Side-chain replacements in a minibinder against a Mesorhizobium plasmid stabilization protein

The target was a plasmid stabilization protein from Mesorhizobium.

Target sequence: MSYRVFFSRSAEEDFLSIIDFIAADNPARAFSFVDDLQRRVVELLAAFPKSGRSYGSFRYTVFGNYVVAYDIDETSKAVYVLLVSEGHRLWREVLDGRT

Starting binder sequence: EDEDDDFEVLANGEEYAEKFIKDLKNDNDSEHVIFFAEAHFDLDDFSKEDILKLLGLVLGDKAKERFSSDPELLKKLKKALRKAKKRQ

The two are predicted to dock like this:
């Protein structure tokens, strides 16, 4: 029994920003990298939603240099991805502003 | 300016994973090792099978194979996870 994973509009925009950043040097790798990252995020959070570290009422996990912050709705068995950011950025402040 | 982000790690997940593994092998508590371990220290409580599955998802399939085939590497990972847990 696994969780369903959803991405907020802001999180989808985060993925587009990552594509733009990588595409400056390698457009083909940009799409394949983000597509693979998004698929791995879905698979991880569907199987291990509680493997991320708590941050207030949210959780986060990391994929390489990227932080993925999310919320779990236990009633609906859903995970909502709220932010995807490089880990050295002030992602906690950005996340707080979105919520 | 000597941070790992100054390398082309962001665009190449395999290069990130290789640097992560190298740092673990050398017992180097680099920014990458600490960053991973602080986000995932509860992973130490998971079965070996689940740890390896998660590693494949977060670091890539080549990294998963490296951890699967090298017990010393997995042991060093668990050491880093325990150190991060104690810091909490």
């Amino acid at each position: 029994m696994s969780y369903r994973v959803f991405f907020s509009r802001s999180a989808e925009e985060d993925f587009l920003s990552i594509i733009d950043f990588i595409a400056a040097d390698n457009p083909a790798r940009a799409f394949s990298f983000v597509d693979d990252l998004q698929r791995r995020v879905v698979e991880l959070l569907a199987a291990f939603p509680k493997s991320g570290r708590s941050y207030g009422s949210f959780r986060y996990t990391v994929f390489g240099n990227y932080v993925v912050a999310y919320d779990i709705d236990e009633t609906s068995k859903a995970v909502y991805v709220l932010l995807v950011s490089e880990g050295h950025r002030l992602w906690r402040e950005v996340l707080d502003g979105r919520t | 300016e000597d941070e790992d982000d100054d390398f082309e790690v962001l665009a190449n997940g395999e290069e990130y994973a290789e640097k992560f593994i190298k740092d673990l092998k050398n017992d180097n508590d680099s920014e990458h090792v600490i960053f991973f371990a602080e986000a995932h220290f509860d992973l130490d409580d998971f079965s070996k099978e689940d740890i390896l599955k998660l590693l494949g998802l977060v670091l890539g399939d080549k990294a998963k194979e490296r951890f699967s085939s090298d017990p010393e590497l997995l042991k060093k990972l668990k050491k880093a996870l325990r150190k991060a847990k104690k810091r909490q």

All structures and binding outcomes here were computed predictions, and none was measured.

The first variant carried p.Gly13Phe, and predicted binding improved greatly over the starting design. Gly13, in the binder's second helix, had only grazed target Phe33. The new ring lay against target Phe33, Asp36, Leu37, Arg40, Phe63 and Gly64, probably filling a largely hydrophobic hollow that glycine had left empty. This became the working design.

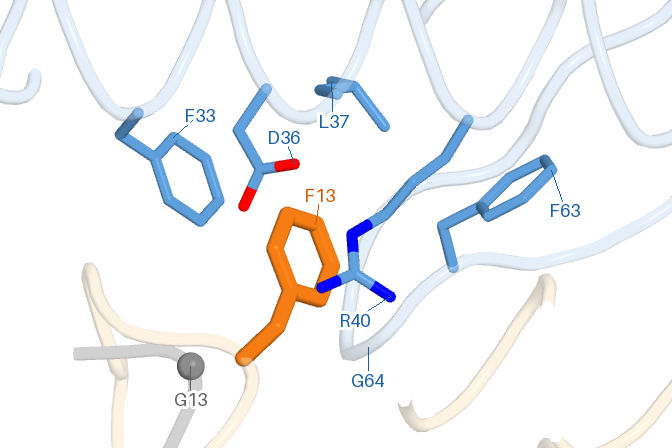
The p.Gly13Phe site, with the old residue in gray, the new one in orange, and target Phe33, Asp36, Leu37, Arg40, Phe63 and Gly64 in blue. Dashes in these pictures mark polar contacts in a single prediction; the text counts only contacts that most of the models share.

The predicted outcome for p.Leu10Val/p.Glu38Gln, compared with the working design, was a wash. In the binder's first helix, valine gave up leucine's faint contacts with target Phe33 and Asn65. In the third helix, Gln38 only brushed target Arg53 and Tyr60, whereas the Glu38 backbone had hydrogen-bonded to Arg53. Neither replacement was kept.

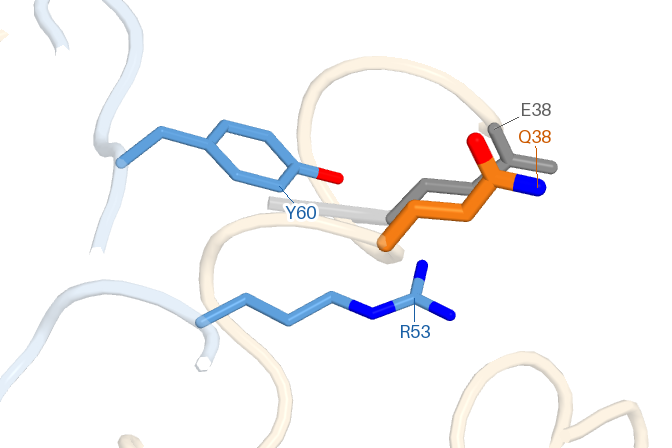
The p.Glu38Gln site with target Arg53 and Tyr60.

When p.Glu38Gln was introduced alone, modelled binding stayed about the same. The hydrogen bond to target Arg53 survived, and because it came from the binder's backbone, the negative charge was apparently dispensable. The working design kept Glu38.

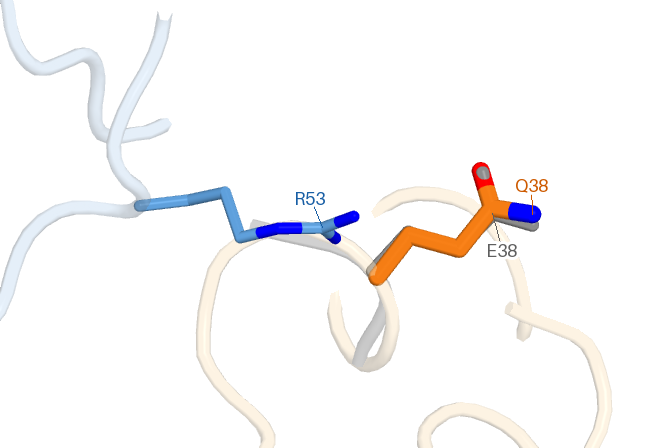
The p.Glu38Gln site with target Arg53.

The sequence containing p.His40Ile was predicted to bind more loosely and was dropped. His40, in the binder's third helix, had hydrogen-bonded to target Thr61 and rested against Val62. Isoleucine, whose side chain cannot form hydrogen bonds, lost both interactions and only skimmed target Ser51, which probably explained the decline.

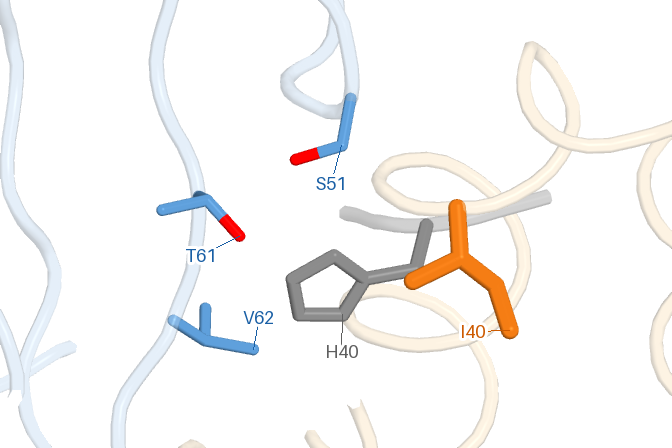
The p.His40Ile site with target Ser51, Thr61 and Val62.

For p.Phe7Leu/p.Leu54Glu, binding was expected to fall steeply. Binder position 7, in the first helix, moved from target Asn65 and His88 to Asp25. In the fourth helix, Glu54 stayed against target Leu44 and hydrogen-bonded to Ser51 but lost Phe48. A charge on this greasy patch was a plausible cost, although the replacements were not separated and binder His40 also lost its bond to target Thr61. Both were discarded.

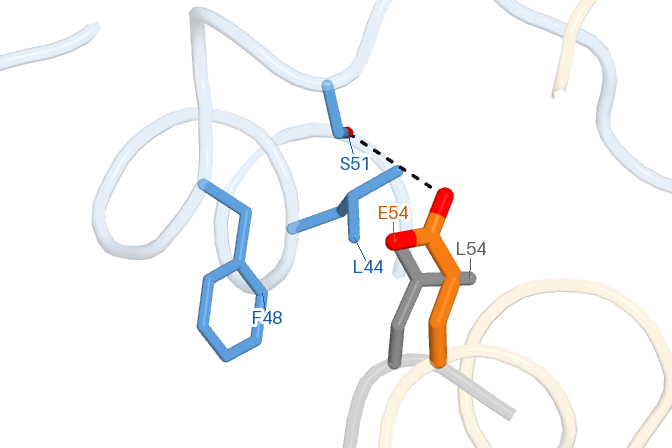
The p.Leu54Glu site with target Leu44, Phe48 and Ser51.

Next came p.Ala39Ile, and computed binding worsened greatly. Ala39, in the binder's third helix, had nestled against target Tyr60 and Val62 while forming a backbone-to-backbone hydrogen bond with Arg53. Isoleucine added contact with target Thr61 but lost that bond, suggesting that its branched bulk held the backbones apart. Alanine stayed.

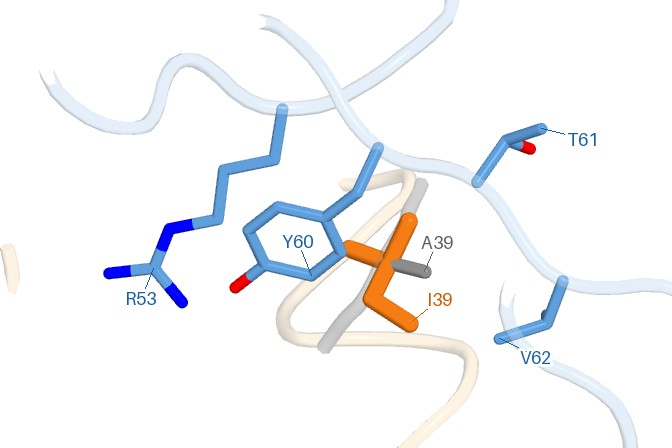
The p.Ala39Ile site with target Arg53, Tyr60, Thr61 and Val62.

The predicted outcome for p.Leu10Ser/p.Phe41Ile was a gain, and both replacements entered the working design. Their own contacts explained little: binder Ser10 barely reached target Phe33, and Ile41, in the binder's third helix, leaned on target Arg53 as phenylalanine had. New hydrogen bonds ran from the backbone of binder Ala11 to target Arg29, and between the backbones of binder Val58 and target Gly64. Smaller side chains may have let the binder settle better, but neither could be credited alone.

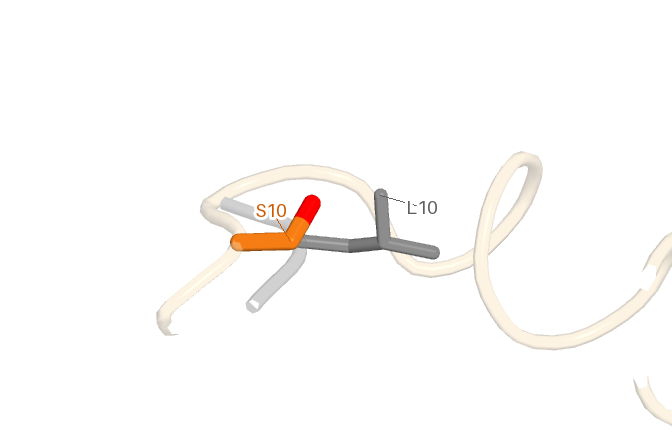
The p.Leu10Ser site, with no target residue close enough to draw.

When p.Phe7Met/p.Asp42Glu was introduced, predicted binding stayed about level. Binder Phe7 had no steady partner by then, whereas methionine reached target Phe21 and Asp25. In the third helix, Glu42 traded aspartate's marginal contacts with target Gly52 and Arg59 for packing against Ser51. The added contact brought no net benefit, and the pair was left out.

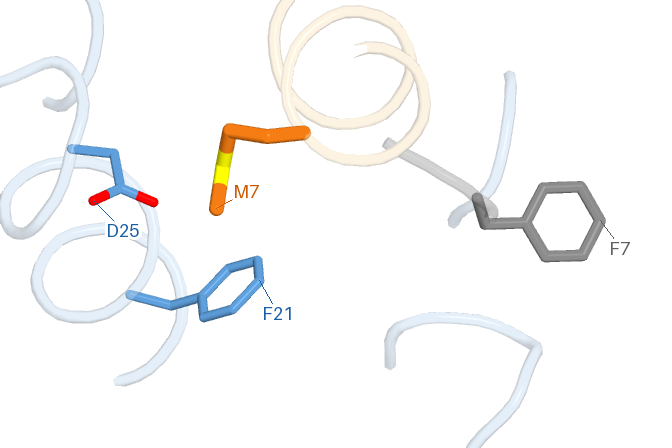
The p.Phe7Met site with target Phe21 and Asp25, the old binder overlaid on the new pose.

The sequence containing p.Asp42Asn/p.Leu54Trp bound more loosely in the model and was set aside. Binder Asn42 hydrogen-bonded to the backbone of target Gly52, and binder Trp54 covered target Phe48 as well as Leu44. Elsewhere, however, hydrogen bonds from binder Ala11, Glu31 and Gln88 to target Arg29, His88 and Arg53, respectively, disappeared. The large indole may have shifted the binder, though asparagine could also have contributed.

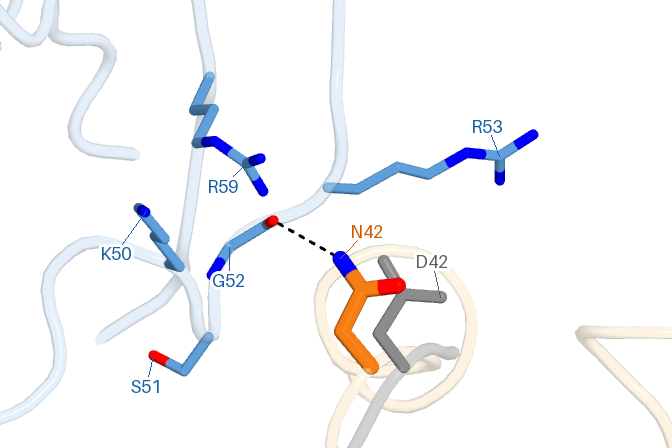
The p.Asp42Asn site with target Lys50, Ser51, Gly52, Arg53 and Arg59.

For p.Phe7Tyr, the model expected binding to hold. Where phenylalanine had lacked a stable contact, tyrosine just brushed target Asn65 and His88, so the extra hydroxyl seemed to find little to do. It was not carried forward.

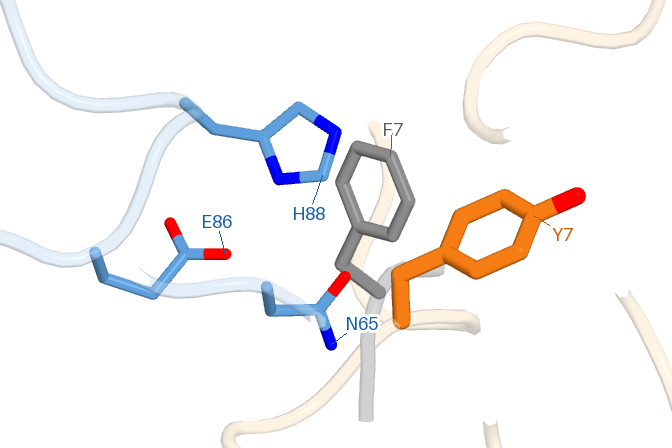
The p.Phe7Tyr site with target Asn65, Glu86 and His88.

The next variant was p.Tyr16Pro/p.Phe35Gln, for which predicted binding worsened sharply. Phe35, in the binder's third helix, had spanned target Val62, Asn65, Val67 and Gly87, and glutamine retained only Val62. Binder Pro16 still met target Gly64 and Asn65, but proline lacks a backbone amide hydrogen and may have strained the second helix. Either the lost aromatic surface or that strain could have been responsible, and both replacements were rejected.

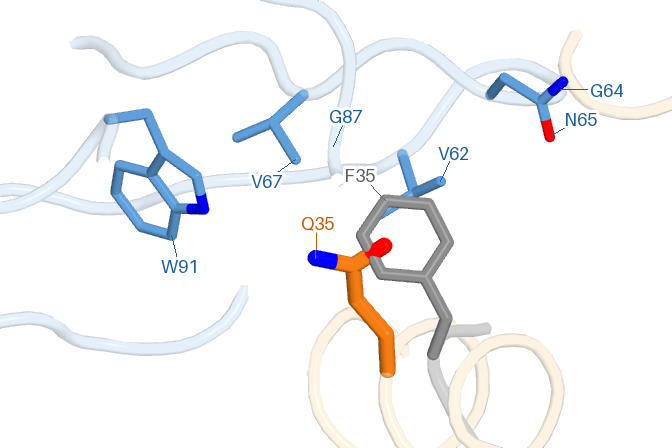
The p.Phe35Gln site with target Val62, Gly64, Asn65, Val67, Gly87 and Trp91.

Against the working design, the computed outcome for p.Ala11Trp was a wash. In the binder's first helix, tryptophan kept alanine's packing against target Arg29 and Phe33 and extended to Ile22, but the backbone hydrogen bond to Arg29 vanished. Gain and loss may have cancelled, and alanine remained.

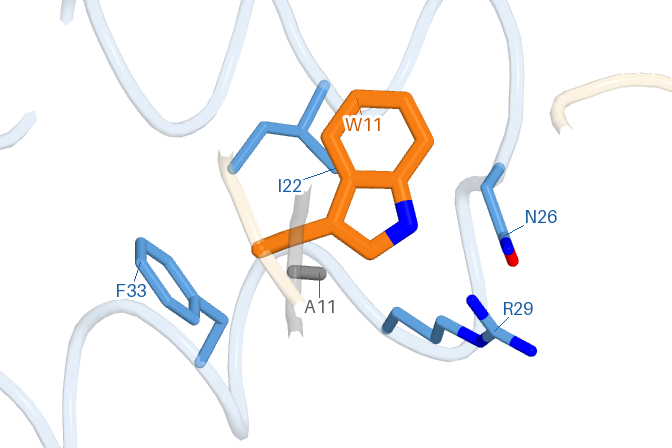
The p.Ala11Trp site with target Ile22, Asn26, Arg29 and Phe33.

When p.Leu57Glu was introduced, predicted binding weakened. Leu57, in the binder's fourth helix, had lain against target Glu43 and Leu44. Glutamate preserved the backbone hydrogen bond to target Arg40 and added a salt bridge with it, but also brought its charge close to target Glu43. Repulsion and the cost of stripping water from a carboxylate probably outweighed the bridge. Leucine was retained.

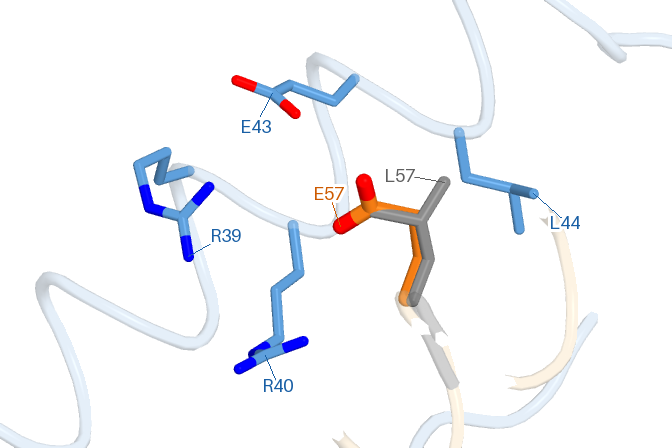
The p.Leu57Glu site with target Arg39, Arg40, Glu43 and Leu44.

The sequence containing p.Asp5Asn was predicted to bind about as tightly as before. Neither residue at this position in the binder's first helix made lasting contact with the target, and the replacement was not adopted.

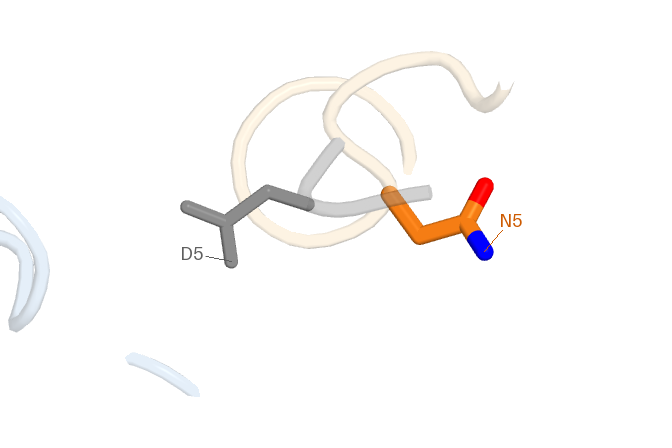
The p.Asp5Asn site, with the old binder overlaid on the new pose and no target residue close enough to draw.

For p.Leu54Ile, the model expected binding to rise. In the working design, binder Leu54 had engaged only target Leu44, while isoleucine engaged Phe48 too. Elsewhere, binder Phe7 met target Phe21, binder Ala39 met target Thr61, and the binder's Ser10 backbone hydrogen-bonded to target Tyr66. Tryptophan had also reached Phe48, in a pair that fared worse, so isoleucine's advantage may have been covering the patch without extra bulk. It joined the working design.

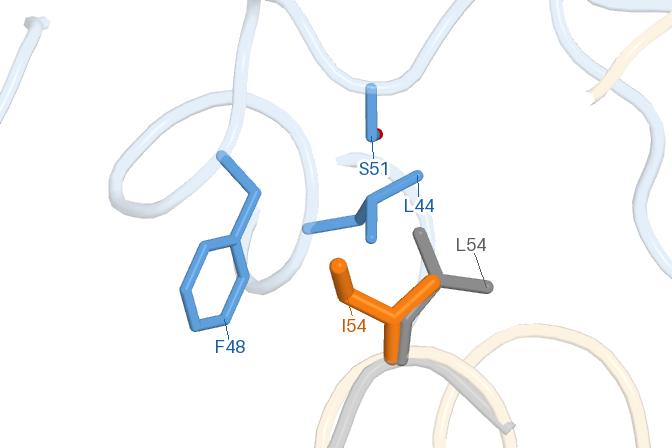
The p.Leu54Ile site with target Leu44, Phe48 and Ser51.

Then came p.Ala39Gly, and modelled binding worsened greatly. Without its methyl group, binder position 39 lost its packing against target Tyr60, Thr61 and Val62, and exchanged its backbone bond with Arg53 for one to Thr61. Since isoleucine had also fared badly, the site seemed to need a small side chain that fitted closely. Alanine again stayed.

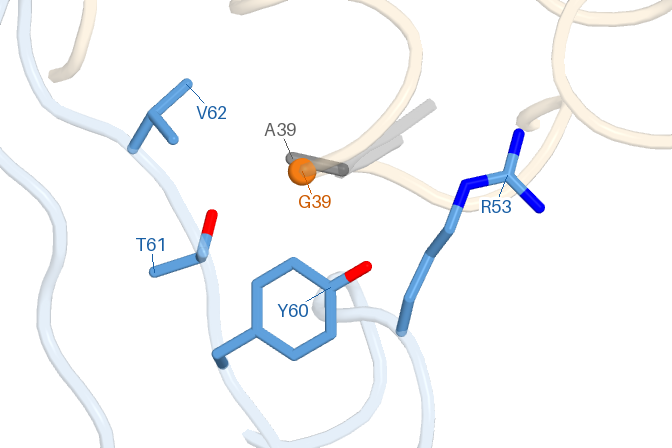
The p.Ala39Gly site with target Arg53, Tyr60, Thr61 and Val62.

The predicted outcome for p.Glu1Gln was essentially no change. The binder's amino-terminal residue had no steady hold on the target in either form, and the replacement was not kept.

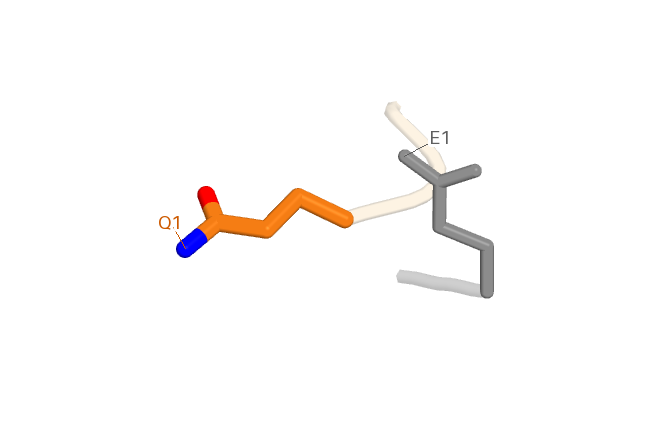
The p.Glu1Gln site, with the old binder overlaid on the new pose and no target residue close enough to draw.

The best design overall carried p.Leu10Ser/p.Gly13Phe/p.Phe41Ile/p.Leu54Ile. Its predicted binding was far better than that of the starting design, and its interface was modelled with confidence.

Final binder sequence: EDEDDDFEVSANFEEYAEKFIKDLKNDNDSEHVIFFAEAHIDLDDFSKEDILKILGLVLGDKAKERFSSDPELLKKLKKALRKAKKRQ

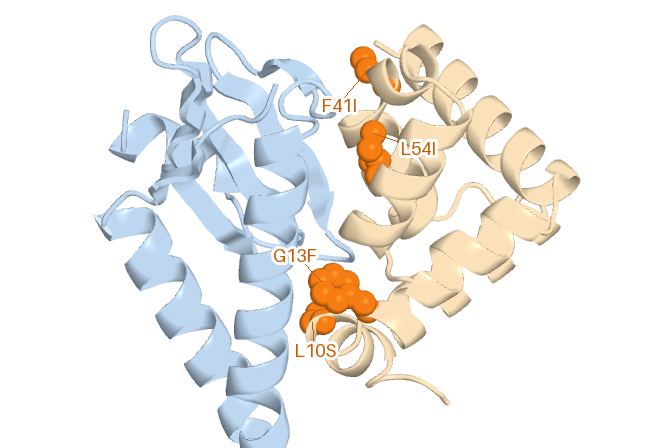
The whole final complex, with the target in pale blue, the binder in pale orange, and side chains that differ from the start as orange spheres.

Overall, the predictions favored hydrophobic side chains sized to each part of this target. That meant a large aromatic at binder position 13 against target Phe33, Leu37 and Phe63, and alanine at 39 against target Tyr60, Thr61 and Val62. Along the fourth helix, it meant isoleucine at 54 over target Leu44 and Phe48, and leucine at 57 beside target Glu43 and Leu44. Among polar contacts, they favored binder His40 bonding to target Thr61, and the best design also made backbone hydrogen bonds to target Arg40, Arg53 and Gly64. Support for binder Tyr16 and Phe35, and for the smaller Ser10 and Ile41, came only from paired replacements.

The predictions disfavored enlarging or removing the side chain at binder position 39, losing the hydrogen-bonding group at 40, and placing an acid at 57. Less certainly, they argued against glutamate or tryptophan at 54, proline at 16 and glutamine at 35. Single replacements at binder positions 1, 5, 7, 11 and 38 made little predicted difference.